Designing a minibinder against a bacterial Ig domain-containing protein from Streptomyces

Target sequence: MAAGAVSVALLSAGSAGAFAASPTLSPKPTMTHSATSKPASITVKAHPTTVKAGEKVRFTGHTMGIRTGASVVLQQEKNGAWHNLHVRAAVKKANAFSLTDRPTAKGTQHFRVSHGSTHSPTVNVTVQ

Starting binder sequence: SSSSSSSTREAFAFYFDLFVDLLKERGITDFDPNDPEFIRAFKDFLRVFEDDLPPEFGAFLAS

Predicted starting complex, target first:
């Protein structure tokens, strides 16, 4: 069962010929300096979004332009500055990742996921 | 039952939205959530999370 969505993208040009030919090992057409590579991005959501202090929150999401196996890190905003929480995960197949943390500071806490200079939008978790 | 399906429904919606986001990033926007092929692809997406996937999905993945 090939993911039918992939097949649809394959057929949209009336043939996979264009993409099937892409692996013709043209790793370097003259325009390999391709400025058109998709910029890296990270999307994340928290579940649950309300917890008691010390309870687990799962941050799950997906990436673009970040390879499988690359490390993403959870960050938390404190006093207008972002801090690494030393919570990491490897990007899985399908560009997916999942991180967990146990926040203790009460109130609305701001989190994001980072890889190098690429950051997700802020995700809020209410800690009670 | 309907009470436990509320919590399961929230978890399902959470992962479904992530999957739809991924499809949109790939340029796929004309999918049918009732299509068996779509459902299989969604299950494959969920399986990527393995031990991070809430256990509520076990029955869904088995179906």
């Amino acid at each position: 069962m090939a993911a039918g969505a992939v097949s649809v993208a394959l057929l949209s040009a009336g043939s996979a010929g264009a993409f099937a030919a892409s692996p013709t090992l043209s790793p370097k057409p003259t325009m390999t300096h391709s400025a058109t590579s998709k910029p890296a991005s990270i999307t994340v959501k928290a579940h649950p979004t309300t917890v008691k202090a010390g309870e687990k929150v799962r941050f799950t999401g997906h990436t673009m332009g970040i390879r499988t196996g690359a490390s993403v890190v959870l960050q938390q905003e404190k006093n207008g500055a972002w801090h690494n929480l030393h919570v990491r995960a490897a990007v899985k197949k399908a560009n997916a990742f999942s991180l967990t943390d146990r926040p203790t500071a009460k109130g609305t806490q701001h989190f994001r996921v980072s890889h190098g200079s690429t950051h997700s939008p802020t995700v809020n978790v209410t800690v009670q | 039952s309907s009470s436990s399906s509320s919590s399961t429904r929230e978890a399902f919606a959470f992962y479904f939205d992530l999957f739809v986001d991924l499809l949109k990033e790939r340029g796929i926007t004309d999918f049918d959530p009732n299509d068996p092929e779509f459902i299989r692809a969604f299950k494959d997406f969920l399986r990527v999370f393995e031990d991070d996937l809430p256990p509520e999905f076990g029955a869904f993945l088995a179906s």

Every structure and every effect on binding described here comes from a computer model's assessment of the interface, and none has been measured.

1. Q: What do F45L and D52Y, both in helix 2, do to the starting binder? A: Computed binding goes down. One replacement removes an aromatic ring and the other puts a ring in place of an acid. Neither design can be placed reliably on the target, so no contacts explain the difference. The starting design remains the running best.

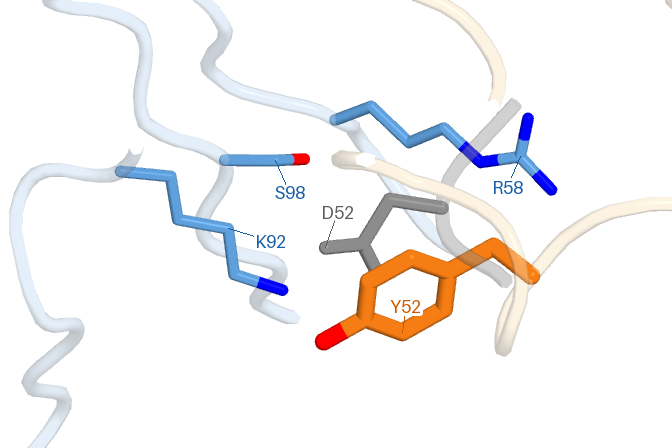
D52Y is shown near target R58, K92 and S98, with the old side chain gray, the new one orange and the target's residues blue. In every panel, a dashed line is a polar contact in that particular model; some don't hold up in repeat predictions, and the text doesn't count them.

2. Q: How does the design fare with F16R and L18V in helix 1? A: Predicted binding is far stronger, and this becomes the running best. The binder now takes a defined position, with V18 resting against target K45, T60 and G61, while R16 makes no lasting contact. Compact valine may let the helix lie close to these strands, but the round cannot divide the credit between the replacements.

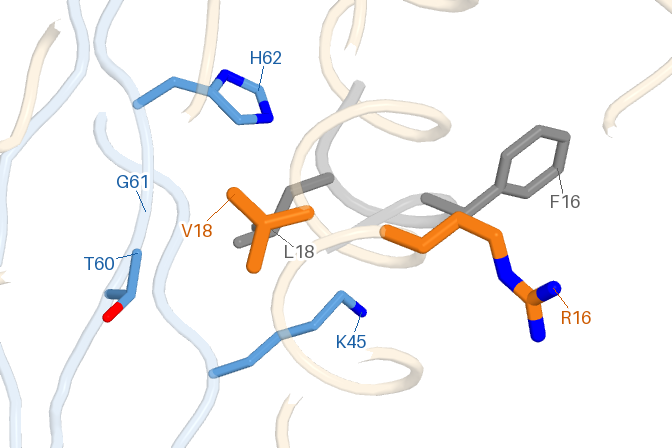
L18V and F16R are shown with target K45, T60, G61 and H62.

3. Q: What follows from E10K, a charge reversal in helix 1? A: Predicted affinity decreases sharply, so E10 stays. The glutamate only grazes target H47, yet with lysine the binder no longer has a reliable position. So light a contact does not explain so large a loss.

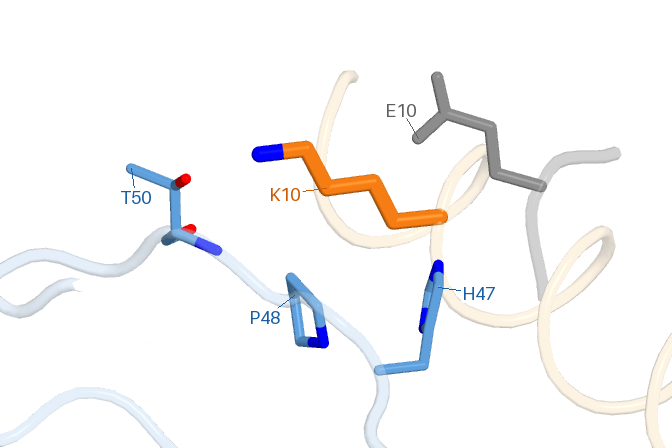
E10K is overlaid on the earlier design's pose, near target H47, P48 and T50.

4. Q: What is the effect of D21E and L22I in helix 1? A: The variant is far inferior by the score and is dropped. In the running best, D21 hydrogen-bonds to target H62 and L22 leans on the same histidine; afterward, the binder's placement is uncertain. A longer acid or a side chain branched next to the backbone could disturb this spot, and either replacement may be responsible.

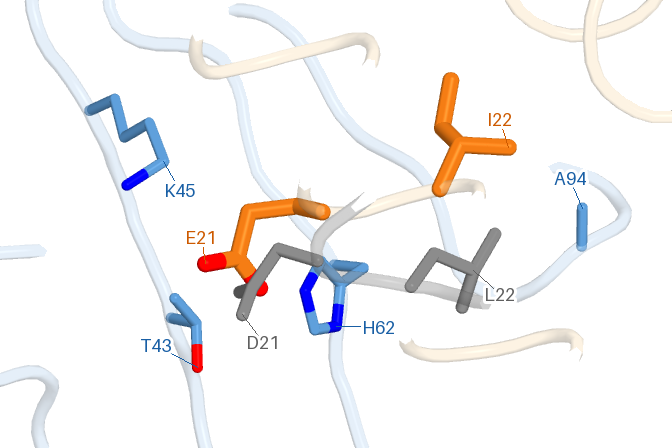
D21E and L22I are overlaid on the earlier pose, with target T43, K45, H62 and A94.

5. Q: What happens when helix 1 takes S6P, S7E and E25S? A: Computed binding goes up, and all three are carried forward. Binder positions 6 and 7 have no consistent target contact before or after. E25 hydrogen-bonds to target H62 and lies against H62 and M64, whereas S25 only brushes them as the binder shifts. A shorter side chain may allow better seating overall, although its contribution is not isolated.

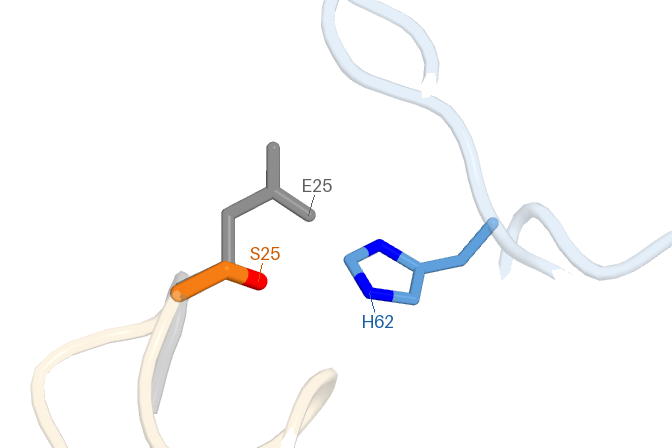
E25S is shown beside target H62, with the old binder laid onto the new pose.

6. Q: Where do D17G and R26S, both in helix 1, leave the design? A: Predicted binding is weaker, and the running best stands. Glycine keeps only a trace of D17's contact with target K45, and serine loses R26's hydrogen bond to target N95. Binder D21 also stops packing against that lysine. These losses, or glycine's tendency to loosen a helix, could account for the result.

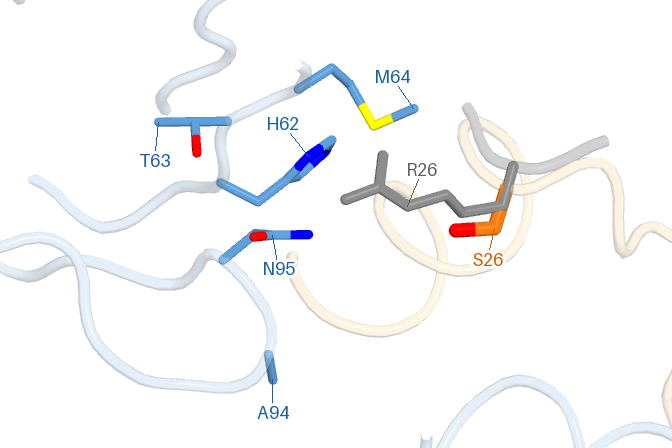
R26S is shown with target H62, M64, A94 and N95.

7. Q: What comes of A11L and F19V in helix 1? A: Predicted affinity decreases, so the pair is set aside. Binder A11 skims target H47, while leucine reaches both H47 and R58. Valine gives up F19's faint contact with target L10. Elsewhere, binder F14 and Y15 lose hold of target R58, and binder F45 gains target T60 and A96. With so much rearranged, neither replacement can be blamed alone.

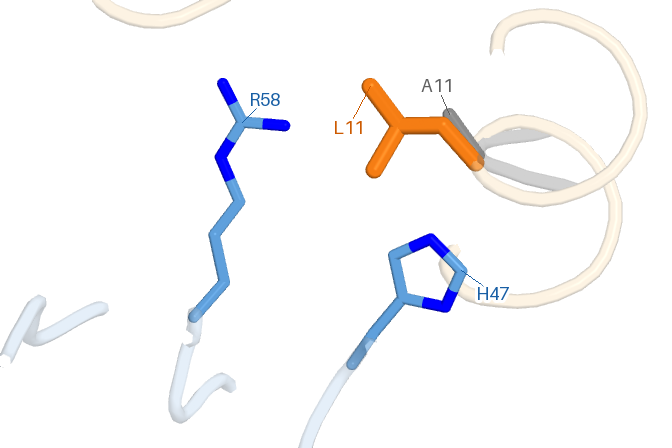
A11L is shown beside target H47 and R58.

8. Q: How does F14I, in helix 1, compare with the running best? A: Computed binding goes down steeply, and F14 is kept. Its ring spans target K45, A46, H47, R58 and T60, of which isoleucine retains only K45 and H47. The binder shifts, losing the hydrogen bond from its Y15 to target R58 and the packing of its D21 on target K45. A broad, flat ring seems to bridge these strands as isoleucine cannot.

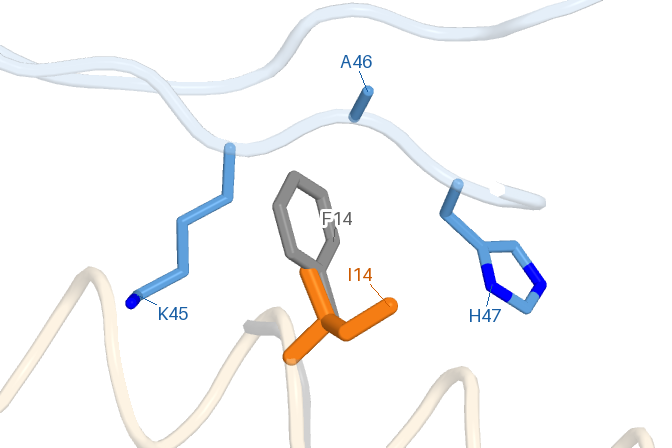
F14I is shown with target K45, A46 and H47, the old binder laid onto the new pose.

9. Q: What do F45R and F49L do in helix 2? A: Predicted binding is much weaker, and neither is retained. Binder F45 lightly touches target A96; arginine presses closer and hydrogen-bonds to the backbone of target A94. However, F49's firm contact with target T60, A96, F97 and S98 fades to a light touch with leucine, and binder F14 loses target R58 as the pose changes. Losing the ring at 49 is a plausible cause, though not a separately tested one.

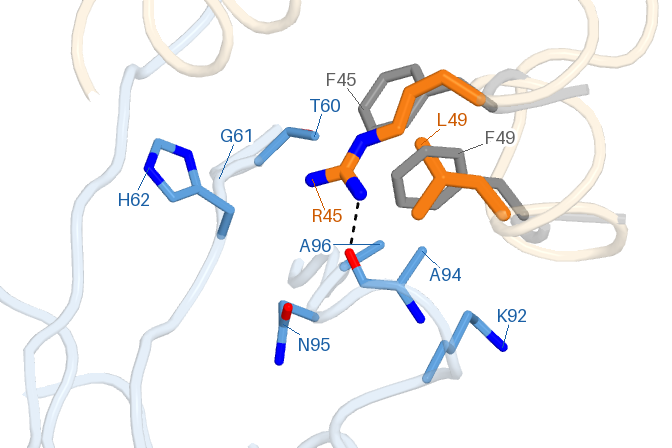
F49L and F45R are shown with target T60, K92, A94 and A96.

10. Q: What results from pairing A11L with L22S in helix 1? A: This design is superior by the score and becomes the running best. Leucine again extends alanine's light touch on target H47 into packing against H47 and R58, while S22 meets target H62 as L22 does. The binder moves, and its F14 and Y15 again lose target R58. The contrast with round 7 suggests that the accompanying replacement matters: F19V may cost something, L22S may help, or both.

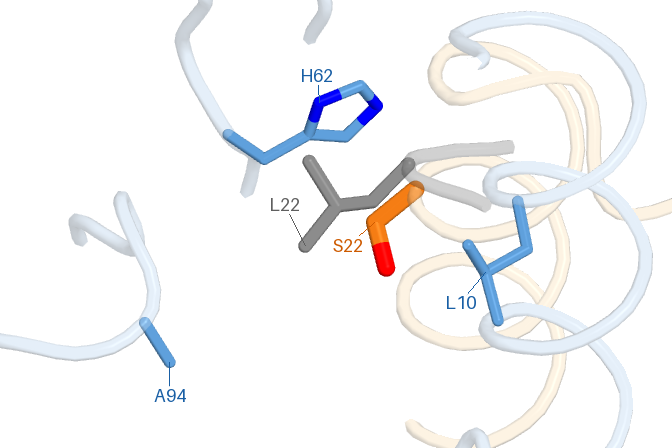
L22S is shown near target L10, H62 and A94.

11. Q: How does the design respond to D52W in helix 2? A: Predicted affinity decreases greatly, so D52 stays. The aspartate forms salt bridges with target K56 and R58, plus a backbone hydrogen bond to R58. Tryptophan instead lies against target S98 and T100, and binder L11 loses target H47. Added bulk apparently cannot make up for charge pairing beside this basic patch.

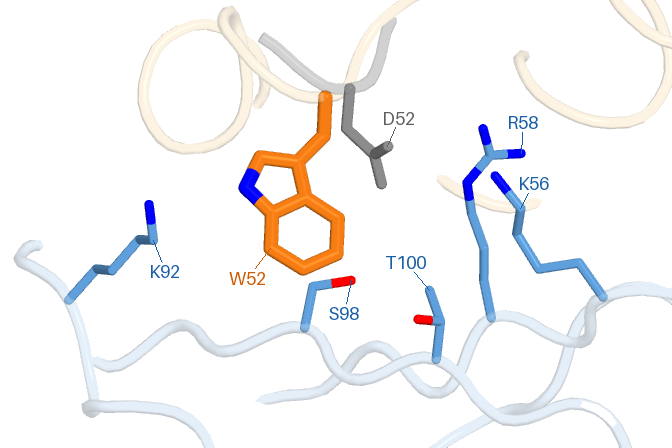
D52W is shown among target K56, R58, K92, S98 and T100.

12. Q: What is the outcome of E10D with D21F in helix 1? A: The pair is inferior by the score and is not kept. Either acid at binder position 10 only skims target H47. Phenylalanine trades D21's salt bridge with target K45 for packing on T43 and K45, and the pose shifts. The lost charge pair is the likelier explanation, though the two replacements are not separated.

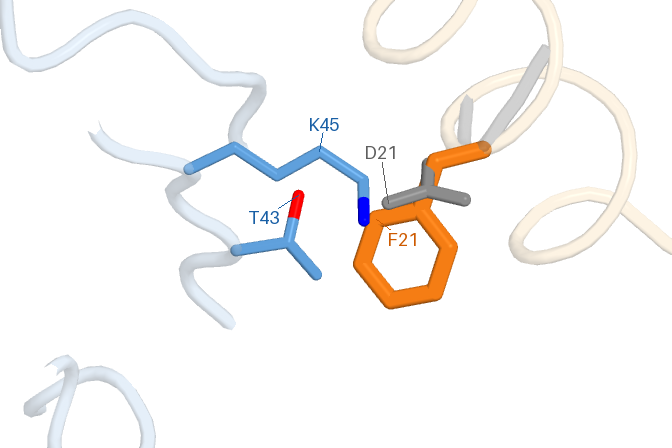
D21F is shown with target T43 and K45, the old binder laid onto the new pose.

13. Q: What do V18I and R26Y bring to helix 1? A: Computed binding goes down, leaving the running best unchanged. Isoleucine meets target K45, T60 and G61 just as valine does. R26 brushes target A94 and N95, whereas tyrosine rests on target M64 and hydrogen-bonds to N95. In the shifted pose, binder Y15 gains a hydrogen bond to target R58 and binder D17 loses target K45. Crowding at position 18 is possible, but the contacts give no clear answer.

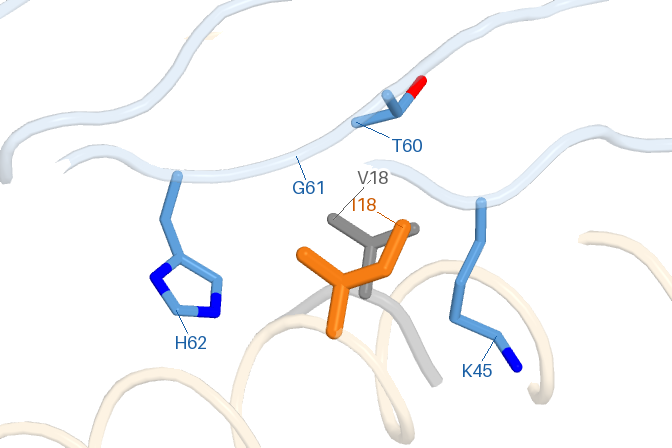
V18I is shown against target K45, T60, G61 and H62.

14. Q: What happens with E10R in helix 1? A: Predicted binding is about the same, and the running best keeps E10. Arginine, like glutamate, hardly meets target H47. Positive charge alone is therefore an unlikely explanation for round 3, although the surrounding design has changed since then.

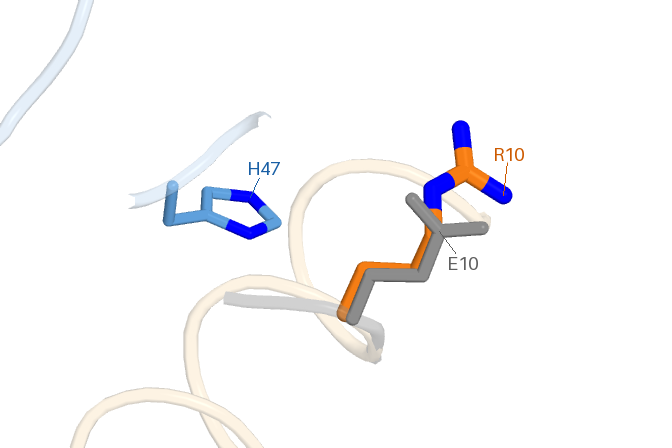
E10R is shown next to target H47.

15. Q: How do L11M in helix 1, I28A in the loop and F49Y in helix 2 fare together? A: Predicted affinity decreases, and all three are dropped. Methionine keeps leucine's contacts with target H47 and R58, and binder position 28 has no steady partner either way. Tyrosine keeps F49's contacts and adds target K92. As the binder shifts, its D52 pairs with that lysine and its P54 meets target R58. These gains do not explain the decline; more contacts need not mean a better fit.

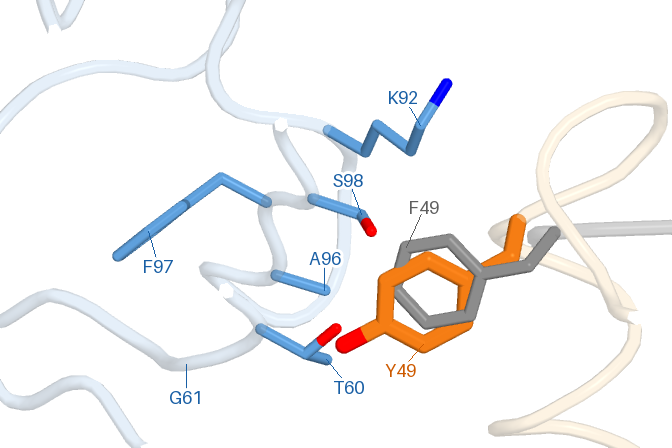
F49Y is shown with target T60, K92, A96, F97 and S98.

16. Q: What does the extra methyl group of S22T do in helix 1? A: Predicted binding is weaker, so S22 remains. Both side chains sit against target H62, so the contacts offer no explanation. Threonine, like the isoleucine of round 4, branches next to the backbone, a shape that may suit this helical position poorly.

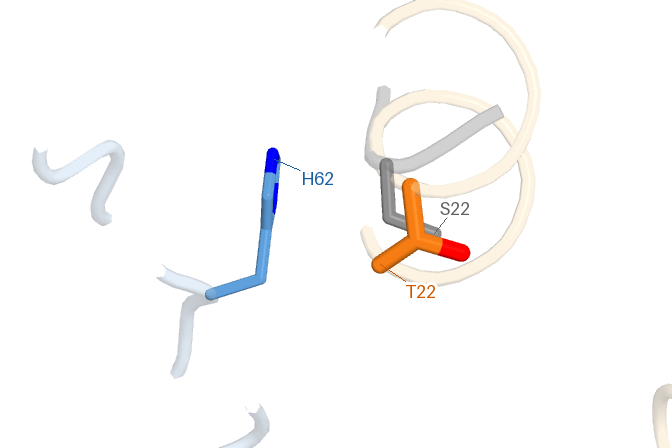
S22T is shown beside target H62.

17. Q: What does V48I change in helix 2? A: Predicted affinity increases, and the replacement joins the running best. Valine lies against target K92 and K93; isoleucine keeps both and also reaches target A96. Binder R26 settles onto target M64 as well. The slightly longer nonpolar side chain probably fills spare room beside the lysines' hydrocarbon stems.

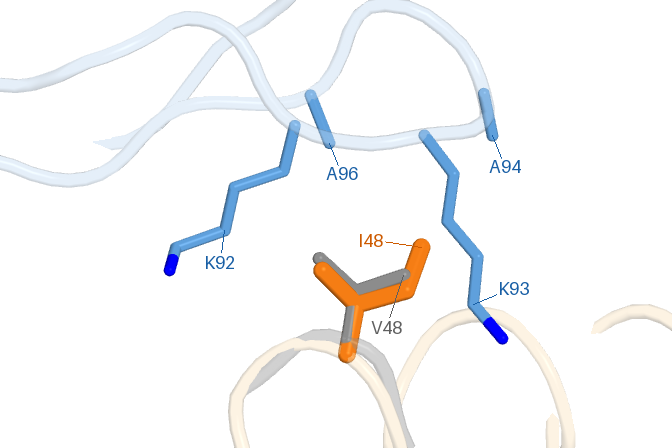
V48I is shown with target K92, K93, A94 and A96.

18. Q: What follows from S22L in helix 1 with P33L in the loop? A: Computed binding is essentially unchanged, and the running best stands. Leucine, like serine, contacts target H62, while binder position 33 has no stable contact. In the altered pose, binder S25 loses its hold on target H62, and binder R26 exchanges target M64 for a hydrogen bond to N95. These changes may roughly cancel.

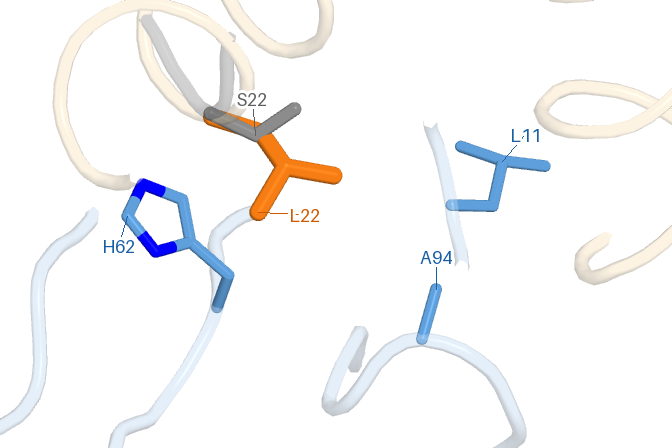
S22L is shown near target L11, H62 and A94, the old binder laid onto the new pose.

19. Q: How does L11Y in helix 1 compare? A: It is inferior by the score, so leucine stays. Binder L11 rests on target R58, whereas tyrosine lies on target H47. Packing is also lost between binder S25, R26 and I48 and target H62, M64 and A96, respectively. The larger ring may disturb the fit well beyond its own site.

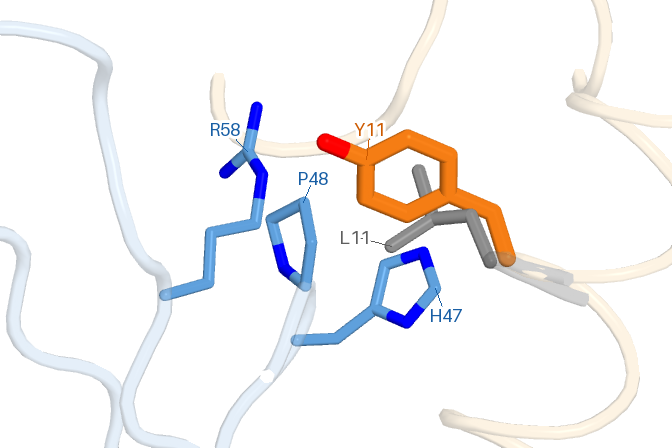
L11Y is shown with target H47, P48 and R58, the old binder laid onto the new pose.

The overall best is the design from round 17, which carries S6P, S7E, A11L, F16R, L18V, L22S, E25S and V48I. Its predicted binding is far stronger than the starting design's, and its interface is modelled with confidence.

Final binder sequence: SSSSSPETRELFAFYRDVFVDSLKSRGITDFDPNDPEFIRAFKDFLRIFEDDLPPEFGAFLAS

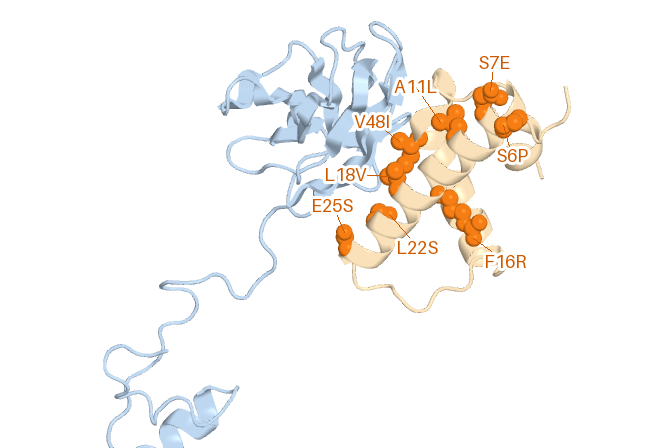
The whole final complex shows the target in pale blue and the binder in pale orange, with side chains that differ from the start as orange spheres.

The predictions favor a binder that lays two helices across the target's strands. In helix 1, they favor an aromatic ring at position 14, covering target K45, A46, H47 and T60, with a compact valine at 18 over target K45, T60 and G61 and a leucine at 11 against target R58. Small serines at 22 and 25 fit beside target H62, though leucine also appears tolerated at 22, and binder R26 reaches target M64. The replacements at 11, 18, 22 and 25 all arrive in combinations, so their individual value is less certain.

In helix 2, the predictions favor isoleucine at 48 against target K92, K93 and A96, and phenylalanine at 49 over target T60 and A96 to S98. Aspartates appear to suit the target's basic residues: binder D17 and D21 lie at target K45, with D21 forming a salt bridge, and binder D52 lies at target R58, held in the final model by a backbone hydrogen bond.

The single replacements that the predictions argue against are isoleucine at 14, tryptophan at 52, lysine at 10, threonine at 22 and tyrosine at 11. Combined replacements also suggest avoiding the loss of the ring at 49 or of the aspartates facing target K45.